Designing a minibinder against a DUF3343 domain-containing protein

The target is a DUF3343 domain-containing protein from a Clostridiaceae bacterium, and the sequence used here may be just one domain of it. The binder is a helical miniprotein of 64 residues.

Target sequence: MEQQPEKKVNYVFLPDTASVMALYEVVHGASIRCTIAPTPREADHCCGVCLIFEDDTMQNKIRELAEAHAIPIDAFWSQSDRNDPERYRFC

Starting binder: SPDADLAEKDREMVYKILEYFKRMLESGKISEEEFRENVYEFYEDFKEHGGDIIEYFMREFGLL

A model of the two together, with the target as the first chain:
């Protein structure tokens, strides 16, 4: 039997800690759940902290909030079930 | 040394984020429960980078 939809984790990478805190404040203020977390090592991103959010449908809203507040985003990145390397093409 | 510089930057990052959580609590942008949850999650995720700093902060706020 199958397993399981694996929990999907979405990341927002930003240039520095101040940007991470600024985006957290704006996103949290919009009642979107997010967490300040360590940047995954496999992302090889210069800032050691990032934001994590679980609701895939919120990515465009988060991008819009960042743009409205002039908060720079380096990238959005998602991680899915690591059992299947073809799970998503270039997510 | 370069290793000491990186460790020092990690500790500065930890301190900045804890001060940020404190200011969010003081300004009313997060509740006491949200503050507690954020600090506990931060500790579990970053204790290798500044666990002693986070523990000291937690004791000051009655979280330990």
């Amino acid at each position: 039997m199958e397993q399981q939809p694996e929990k999907k984790v979405n990341y927002v990478f930003l240039p520095d800690t101040a940007s991470v805190m600024a985006l957290y404040e704006v996103v949290h203020g919009a009642s979107i759940r997010c967490t300040i977390a360590p940047t995954p090592r496999e992302a090889d991103h210069c800032c050691g902290v990032c934001l994590i959010f679980e609701d895939d449908t919120m990515q465009n809203k988060i991008r819009e909030l960042a743009e409205a507040h002039a908060i720079p985003i380096d990238a959005f990145w998602s991680q899915s079930d690591r059992n299947d390397p073809e799970r998503y093409r270039f997510c | 040394s370069p290793d000491a510089d990186l460790a020092e930057k990690d500790r500065e990052m930890v301190y900045k984020i804890l001060e940020y959580f404190k200011r969010m609590l003081e300004s009313g942008k997060i509740s006491e429960e949200e503050f507690r949850e954020n600090v506990y999650e931060f500790y579990e995720d970053f204790k290798e980078h500044g666990g002693d700093i986070i523990e000291y902060f937690m004791r000051e706020f009655g979280l330990l």

The target's site has a helical part (T17, M21, Y24, E25 and H28), a largely nonpolar stretch of strands (T35, I36, A37, P38, V49 and I52), and the loop residue G48. All structures and binding effects described here are computed predictions, not experimental results.

Each mutant is made from, and compared with, the working design, meaning the best design so far. Replacements always refer to binder positions.

1. K29E reverses the charge of a loop lysine that lies against target E25 and forms a salt bridge with it. The result is a large predicted loss. No reliable pose emerges, but a likely cause is that a glutamate facing E25 turns attraction into repulsion. The starting binder remains the working design.

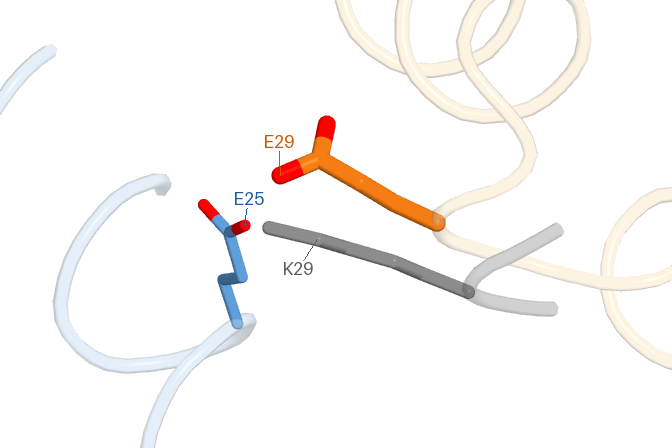
K29E beside target E25, with the old side chain in gray, the new one in orange and the target residue in blue. Here and below, any dashes link polar atoms that lie close in one sampled model; the description keeps to bonds found in a majority of the models.

2. I17L moves the branch point of a first-helix side chain that touches target T17 and V49. Predicted binding is essentially unchanged. Leucine keeps those partners and adds target M21 and I36, while binder F46 loses target A37 and V49. Gains and losses across the interface may cancel, and I17 stays.

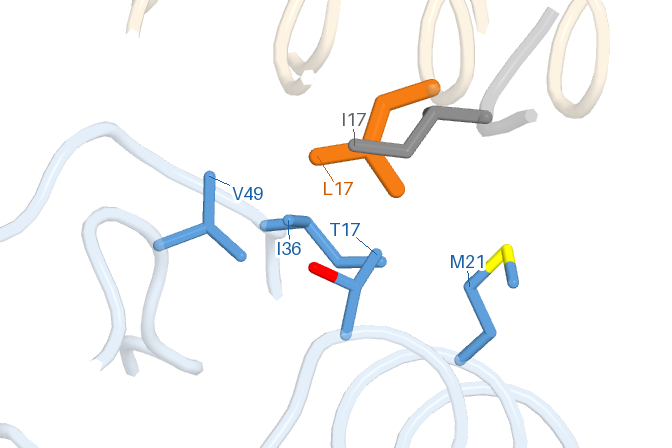
I17L with target T17, M21, I36 and V49.

3. E34Q removes the charge from a second-helix glutamate that only grazes target H28. A predicted loss follows, and the binder cannot be placed with confidence. Glutamine is about the same size, which suggests that the negative charge matters, although so light a contact does not show why.

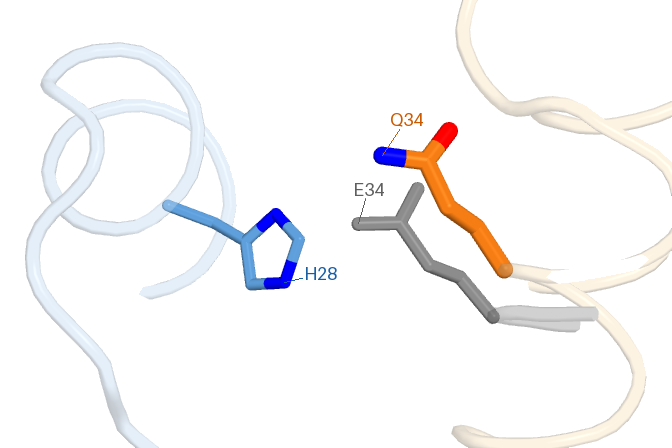
E34Q beside target H28.

4. E34Y puts an aromatic ring in place of that same glutamate at the edge of target H28. The predicted loss is large, with no dependable pose. Extra bulk may compound the removal of the charge.

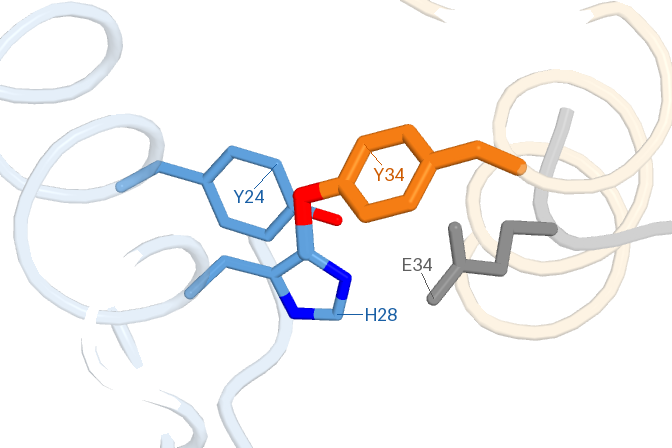
E34Y with target Y24 and H28.

5. F46W enlarges a second-helix ring that rests on target A37, P38 and V49. This gives a predicted loss and leaves the binding geometry uncertain. The larger indole may fit poorly against this nonpolar patch.

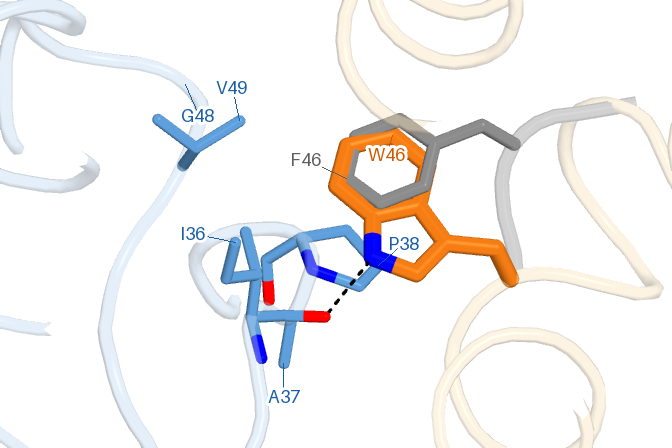
F46W with target I36, A37, P38, G48 and V49.

6. E34R exchanges the glutamate near target H28 for a long, positive side chain. It brings a large predicted loss and no trustworthy pose. Glutamine, tyrosine and arginine all remove the acid, and the two bulkier residues fare worst, so both charge and size may count.

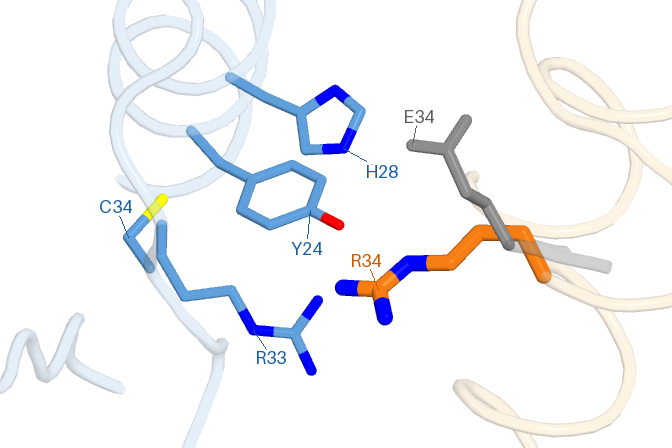
E34R with target Y24, H28, R33 and C34.

7. I17E+Y20W+K29L+F46Y alters four interface residues. On the target, binder I17 touches T17 and V49, binder Y20 meets M21, Y24 and E25, binder K29 pairs with E25, and binder F46 covers A37, P38 and V49. Together the replacements give a large predicted loss, without a reliable pose. A charge beside nonpolar surface, a missing salt bridge and larger rings are all plausible causes, and they cannot be separated. The working design is still the starting binder.

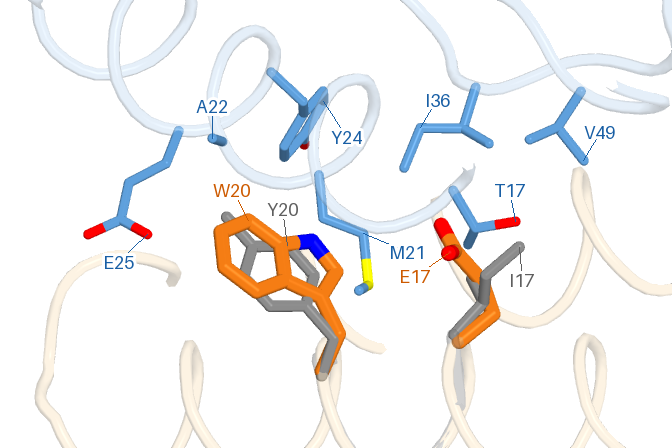
Y20W and I17E, with the mutant laid onto the earlier design's pose, among target T17, M21, A22, Y24, E25, I36 and V49.

8. Y20F removes the hydroxyl from a first-helix tyrosine that sits against target M21 and Y24 and hydrogen-bonds to E25 and the M21 backbone. The predicted gain is large, and this mutant becomes the working design. F20 gives up the hydrogen bonds but nestles among target M21, Y24, E25 and I36. A buried hydroxyl must repay the cost of leaving water, and here the hydrogen bonds may have been worth less than a well-seated nonpolar ring.

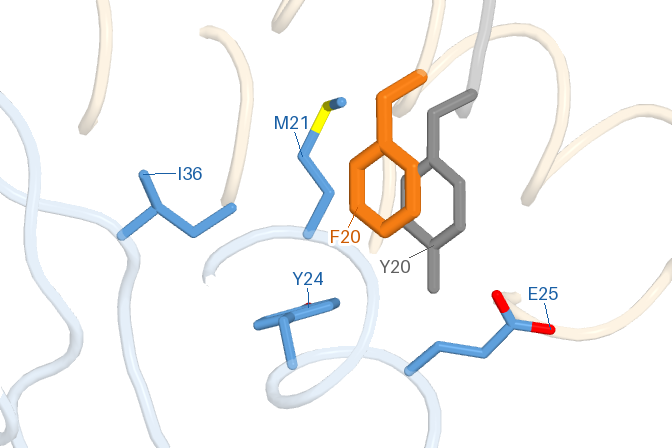
Y20F with target M21, Y24, E25 and I36.

9. E48R reverses a charge on the second helix, at a position with no lasting target contact. The outcome is a predicted loss, so E48 stays. Arginine finds no steady partner either, but the pose shifts, bringing binder F21 onto target Y24 and binder F42 onto target A37 and P38. These contacts do not explain the loss.

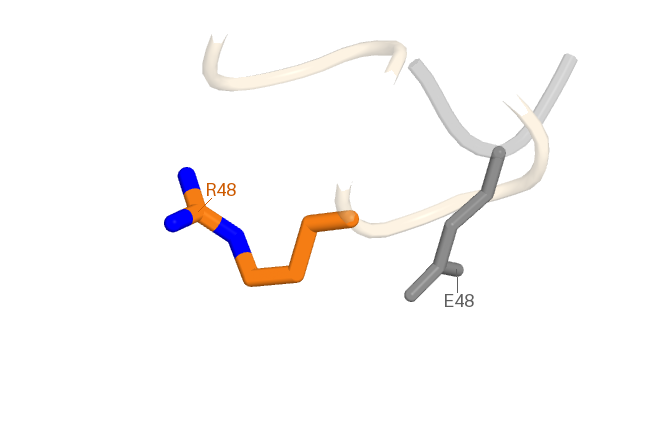
E48R, with the old binder laid onto the new pose and no target residue near enough to draw.

10. F46L substitutes a smaller, branched side chain for the ring on target A37, P38 and V49. A large predicted loss results. Leucine reaches only P38, while binder F42 picks up target A37 and P38. Reduced coverage is a tempting explanation, but a single smaller residue cannot establish it.

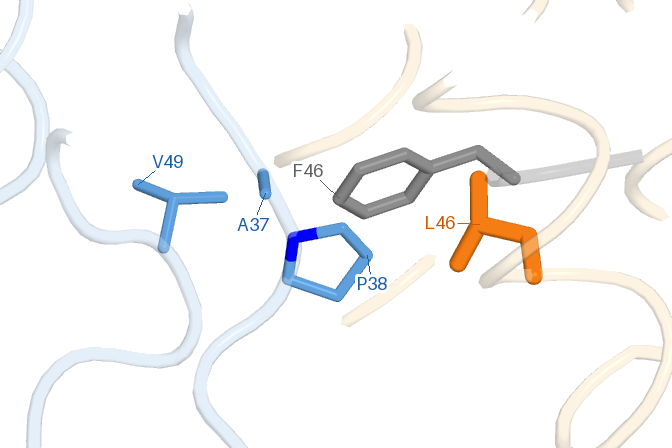
F46L with target A37, P38 and V49.

11. F46A cuts the same ring, on target A37, P38 and V49, down to a methyl group. Predicted binding holds about level, and F46 is retained. Like leucine, alanine touches only P38, so lost coverage alone cannot explain mutant 10. A new salt bridge from binder E41 to target R33 may compensate here. Side-chain size gives no simple rule at position 46.

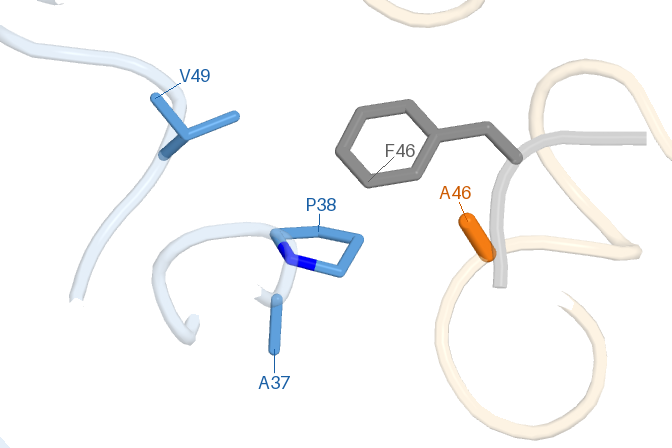
F46A with target A37, P38 and V49.

12. N38V+D45R+F61N+L64I changes two second-helix residues and two near the binder's C terminus. N38 hydrogen-bonds to target Y24 and D45 touches target P38, whereas F61 and L64 have no steady target contact. The combination yields a large predicted gain, and all four replacements join Y20F in the working design. V38 only brushes target Y24, R45 lies along target T35, A37 and P38, and N61 and I64 stay out of steady contact. Binder F21 gains target Y24 and binder F46 gains target I36, although binder I17 loses target V49 and binder F20 loses I36. Arginine's long side chain may cover the strand better than a short aspartate can, but the gain belongs to the set as a whole.

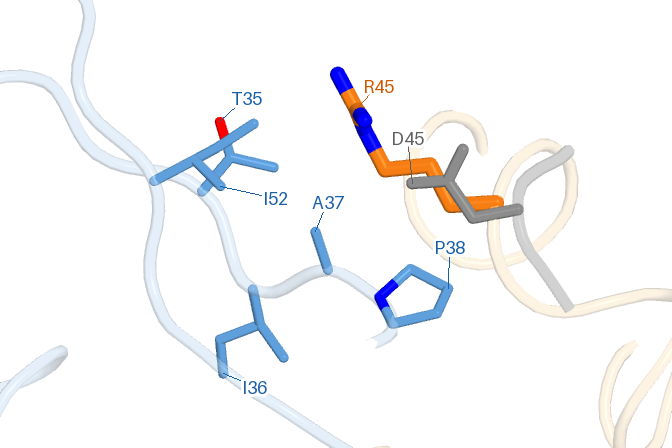
D45R with target T35, I36, A37, P38 and I52.

13. M13T+F20I+E34H+F46M spans the first two helices. Binder M13 touches target V49, F20 sits on target M21, Y24 and E25, E34 grazes target H28, and F46 covers target I36, A37, P38 and V49. The mutant shows a large predicted loss. In a shifted pose, T13 and M46 touch only target P38, and I20 moves to target T17 and M21. H34 hydrogen-bonds to target Y24 and H28, yet these bonds apparently do not offset the other changes, which include removing two phenyl rings and an acid.

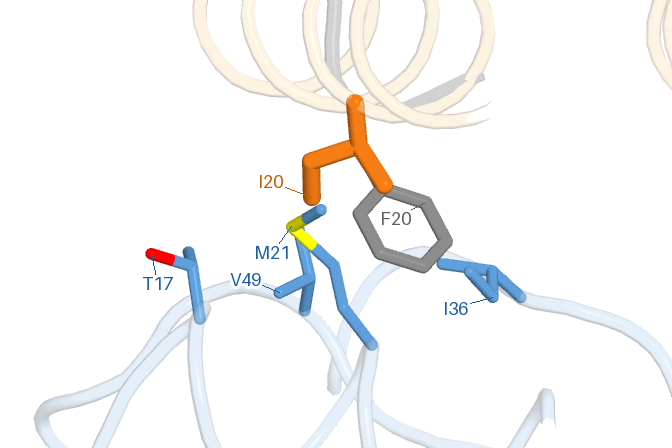
F20I, with the old binder laid onto the new pose, among target T17, M21, I36 and V49.

14. F21Y+E41A+R45E+H49N changes residues facing the target's strand region. Binder F21 touches target Y24 and I36, E41 meets target T35, R45 spans target T35, A37 and P38, and H49 just reaches P38. There is a large predicted loss. Y21 adds a hydrogen bond to the target I36 backbone, and E45 keeps P38 and forms a salt bridge with target R41, while A41 and N49 make little or no contact. The pose shifts, and binder M24 and K29 both leave target E25. The new polar pairings may be a poor trade for the K29 salt bridge and the strand coverage, though no single replacement can be blamed.

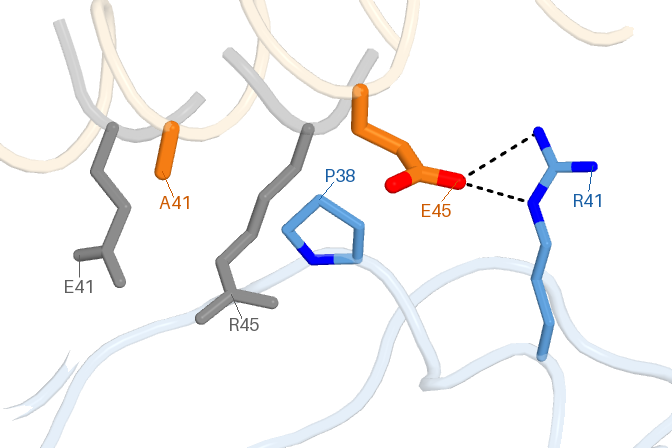
R45E and E41A, with the old binder laid onto the new pose, beside target P38 and R41.

15. K16S+F20Y+F21Q+K29G alters the first helix and the following loop. Binder K16 skims target M21, F20 rests on target M21, Y24 and E25, F21 touches target Y24 and I36, and K29 pairs with target E25. The predicted loss is large. Y20 hydrogen-bonds to E25 again, Q21 makes only faint contact, and G29 offers a backbone hydrogen bond to target H28 in place of the salt bridge. The binder shifts, and its I30 comes off H28. Mutants 1 and 8 make positions 29 and 20 reasonable suspects, but their shares are not isolated here.

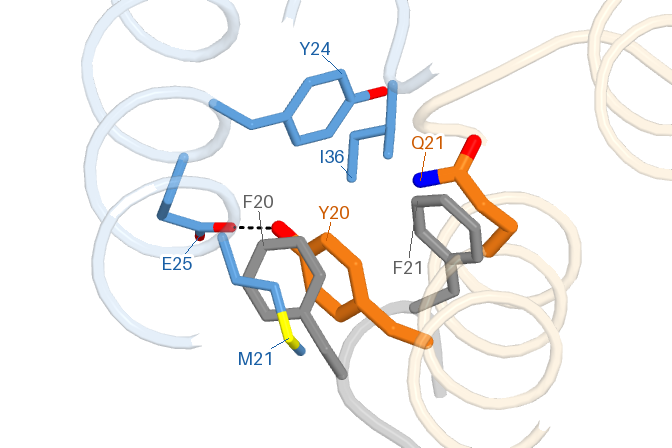
F20Y and F21Q with target M21, Y24, E25 and I36.

16. I17V+M24N+E33K+E41A shortens three interface side chains and reverses the charge of E33, which has no steady target contact. Binder I17 touches target T17, M21 and I36, M24 lies against target Y24, E25 and H28, and E41 meets target T35. A large predicted loss leaves the working design as it is. V17 touches only target V49, N24 and A41 scarcely reach the target, and K33 has no steady partner. The pose shifts, and binder K29, I30 and R45 lose packing against target E25, H28 and T35, respectively. The shorter side chains may fill the interface too loosely, although the charge reversal could also contribute.

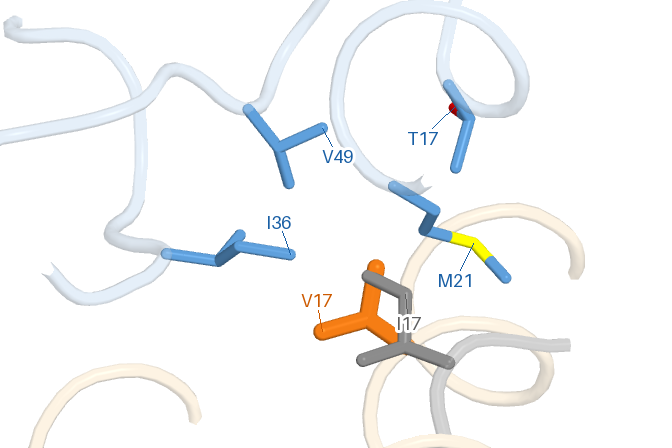
I17V with target T17, M21, I36 and V49.

The best design overall is mutant 12, which carries Y20F+N38V+D45R+F61N+L64I. It shows a large predicted gain over the starting binder, and its interface is modelled with confidence.

Final binder: SPDADLAEKDREMVYKILEFFKRMLESGKISEEEFREVVYEFYERFKEHGGDIIEYFMRENGLI

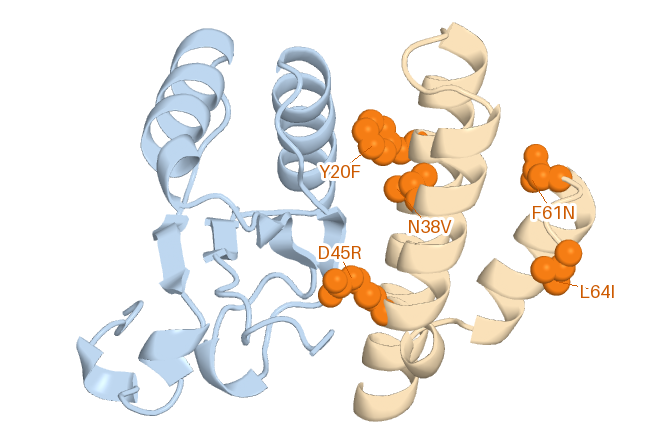
The whole final complex, with the target in pale blue, the binder in pale orange and the side chains that differ from the start as orange spheres.

Against this target, the predictions favor a nonpolar face on the binder's first helix. The clearest evidence is for phenylalanine over tyrosine at position 20, against target M21, Y24 and E25. Around it, M13, I17, F21 and M24 supply hydrophobic packing from target V49 across to H28, with leucine tolerated at 17. Positions 13, 21 and 24 are changed only in combinations, so their individual needs are less certain. In the loop, the favored arrangement keeps a positive K29 opposite target E25 and a nonpolar I30 on target H28.

On the second helix, the predictions favor keeping the glutamates at 34 and 48, despite their having little or no contact. E41, the long R45 and the aromatic F46 together cover the target strand from T35 to P38, with R45 supported only as part of a set. Position 46 tolerates alanine, but tryptophan and leucine are disfavored. Also to be avoided are an acid at 29 and combinations that shrink the first helix's hydrophobic side chains or make them polar. An added hydrogen bond or salt bridge does not ensure a predicted gain, particularly when existing packing is given up to make it.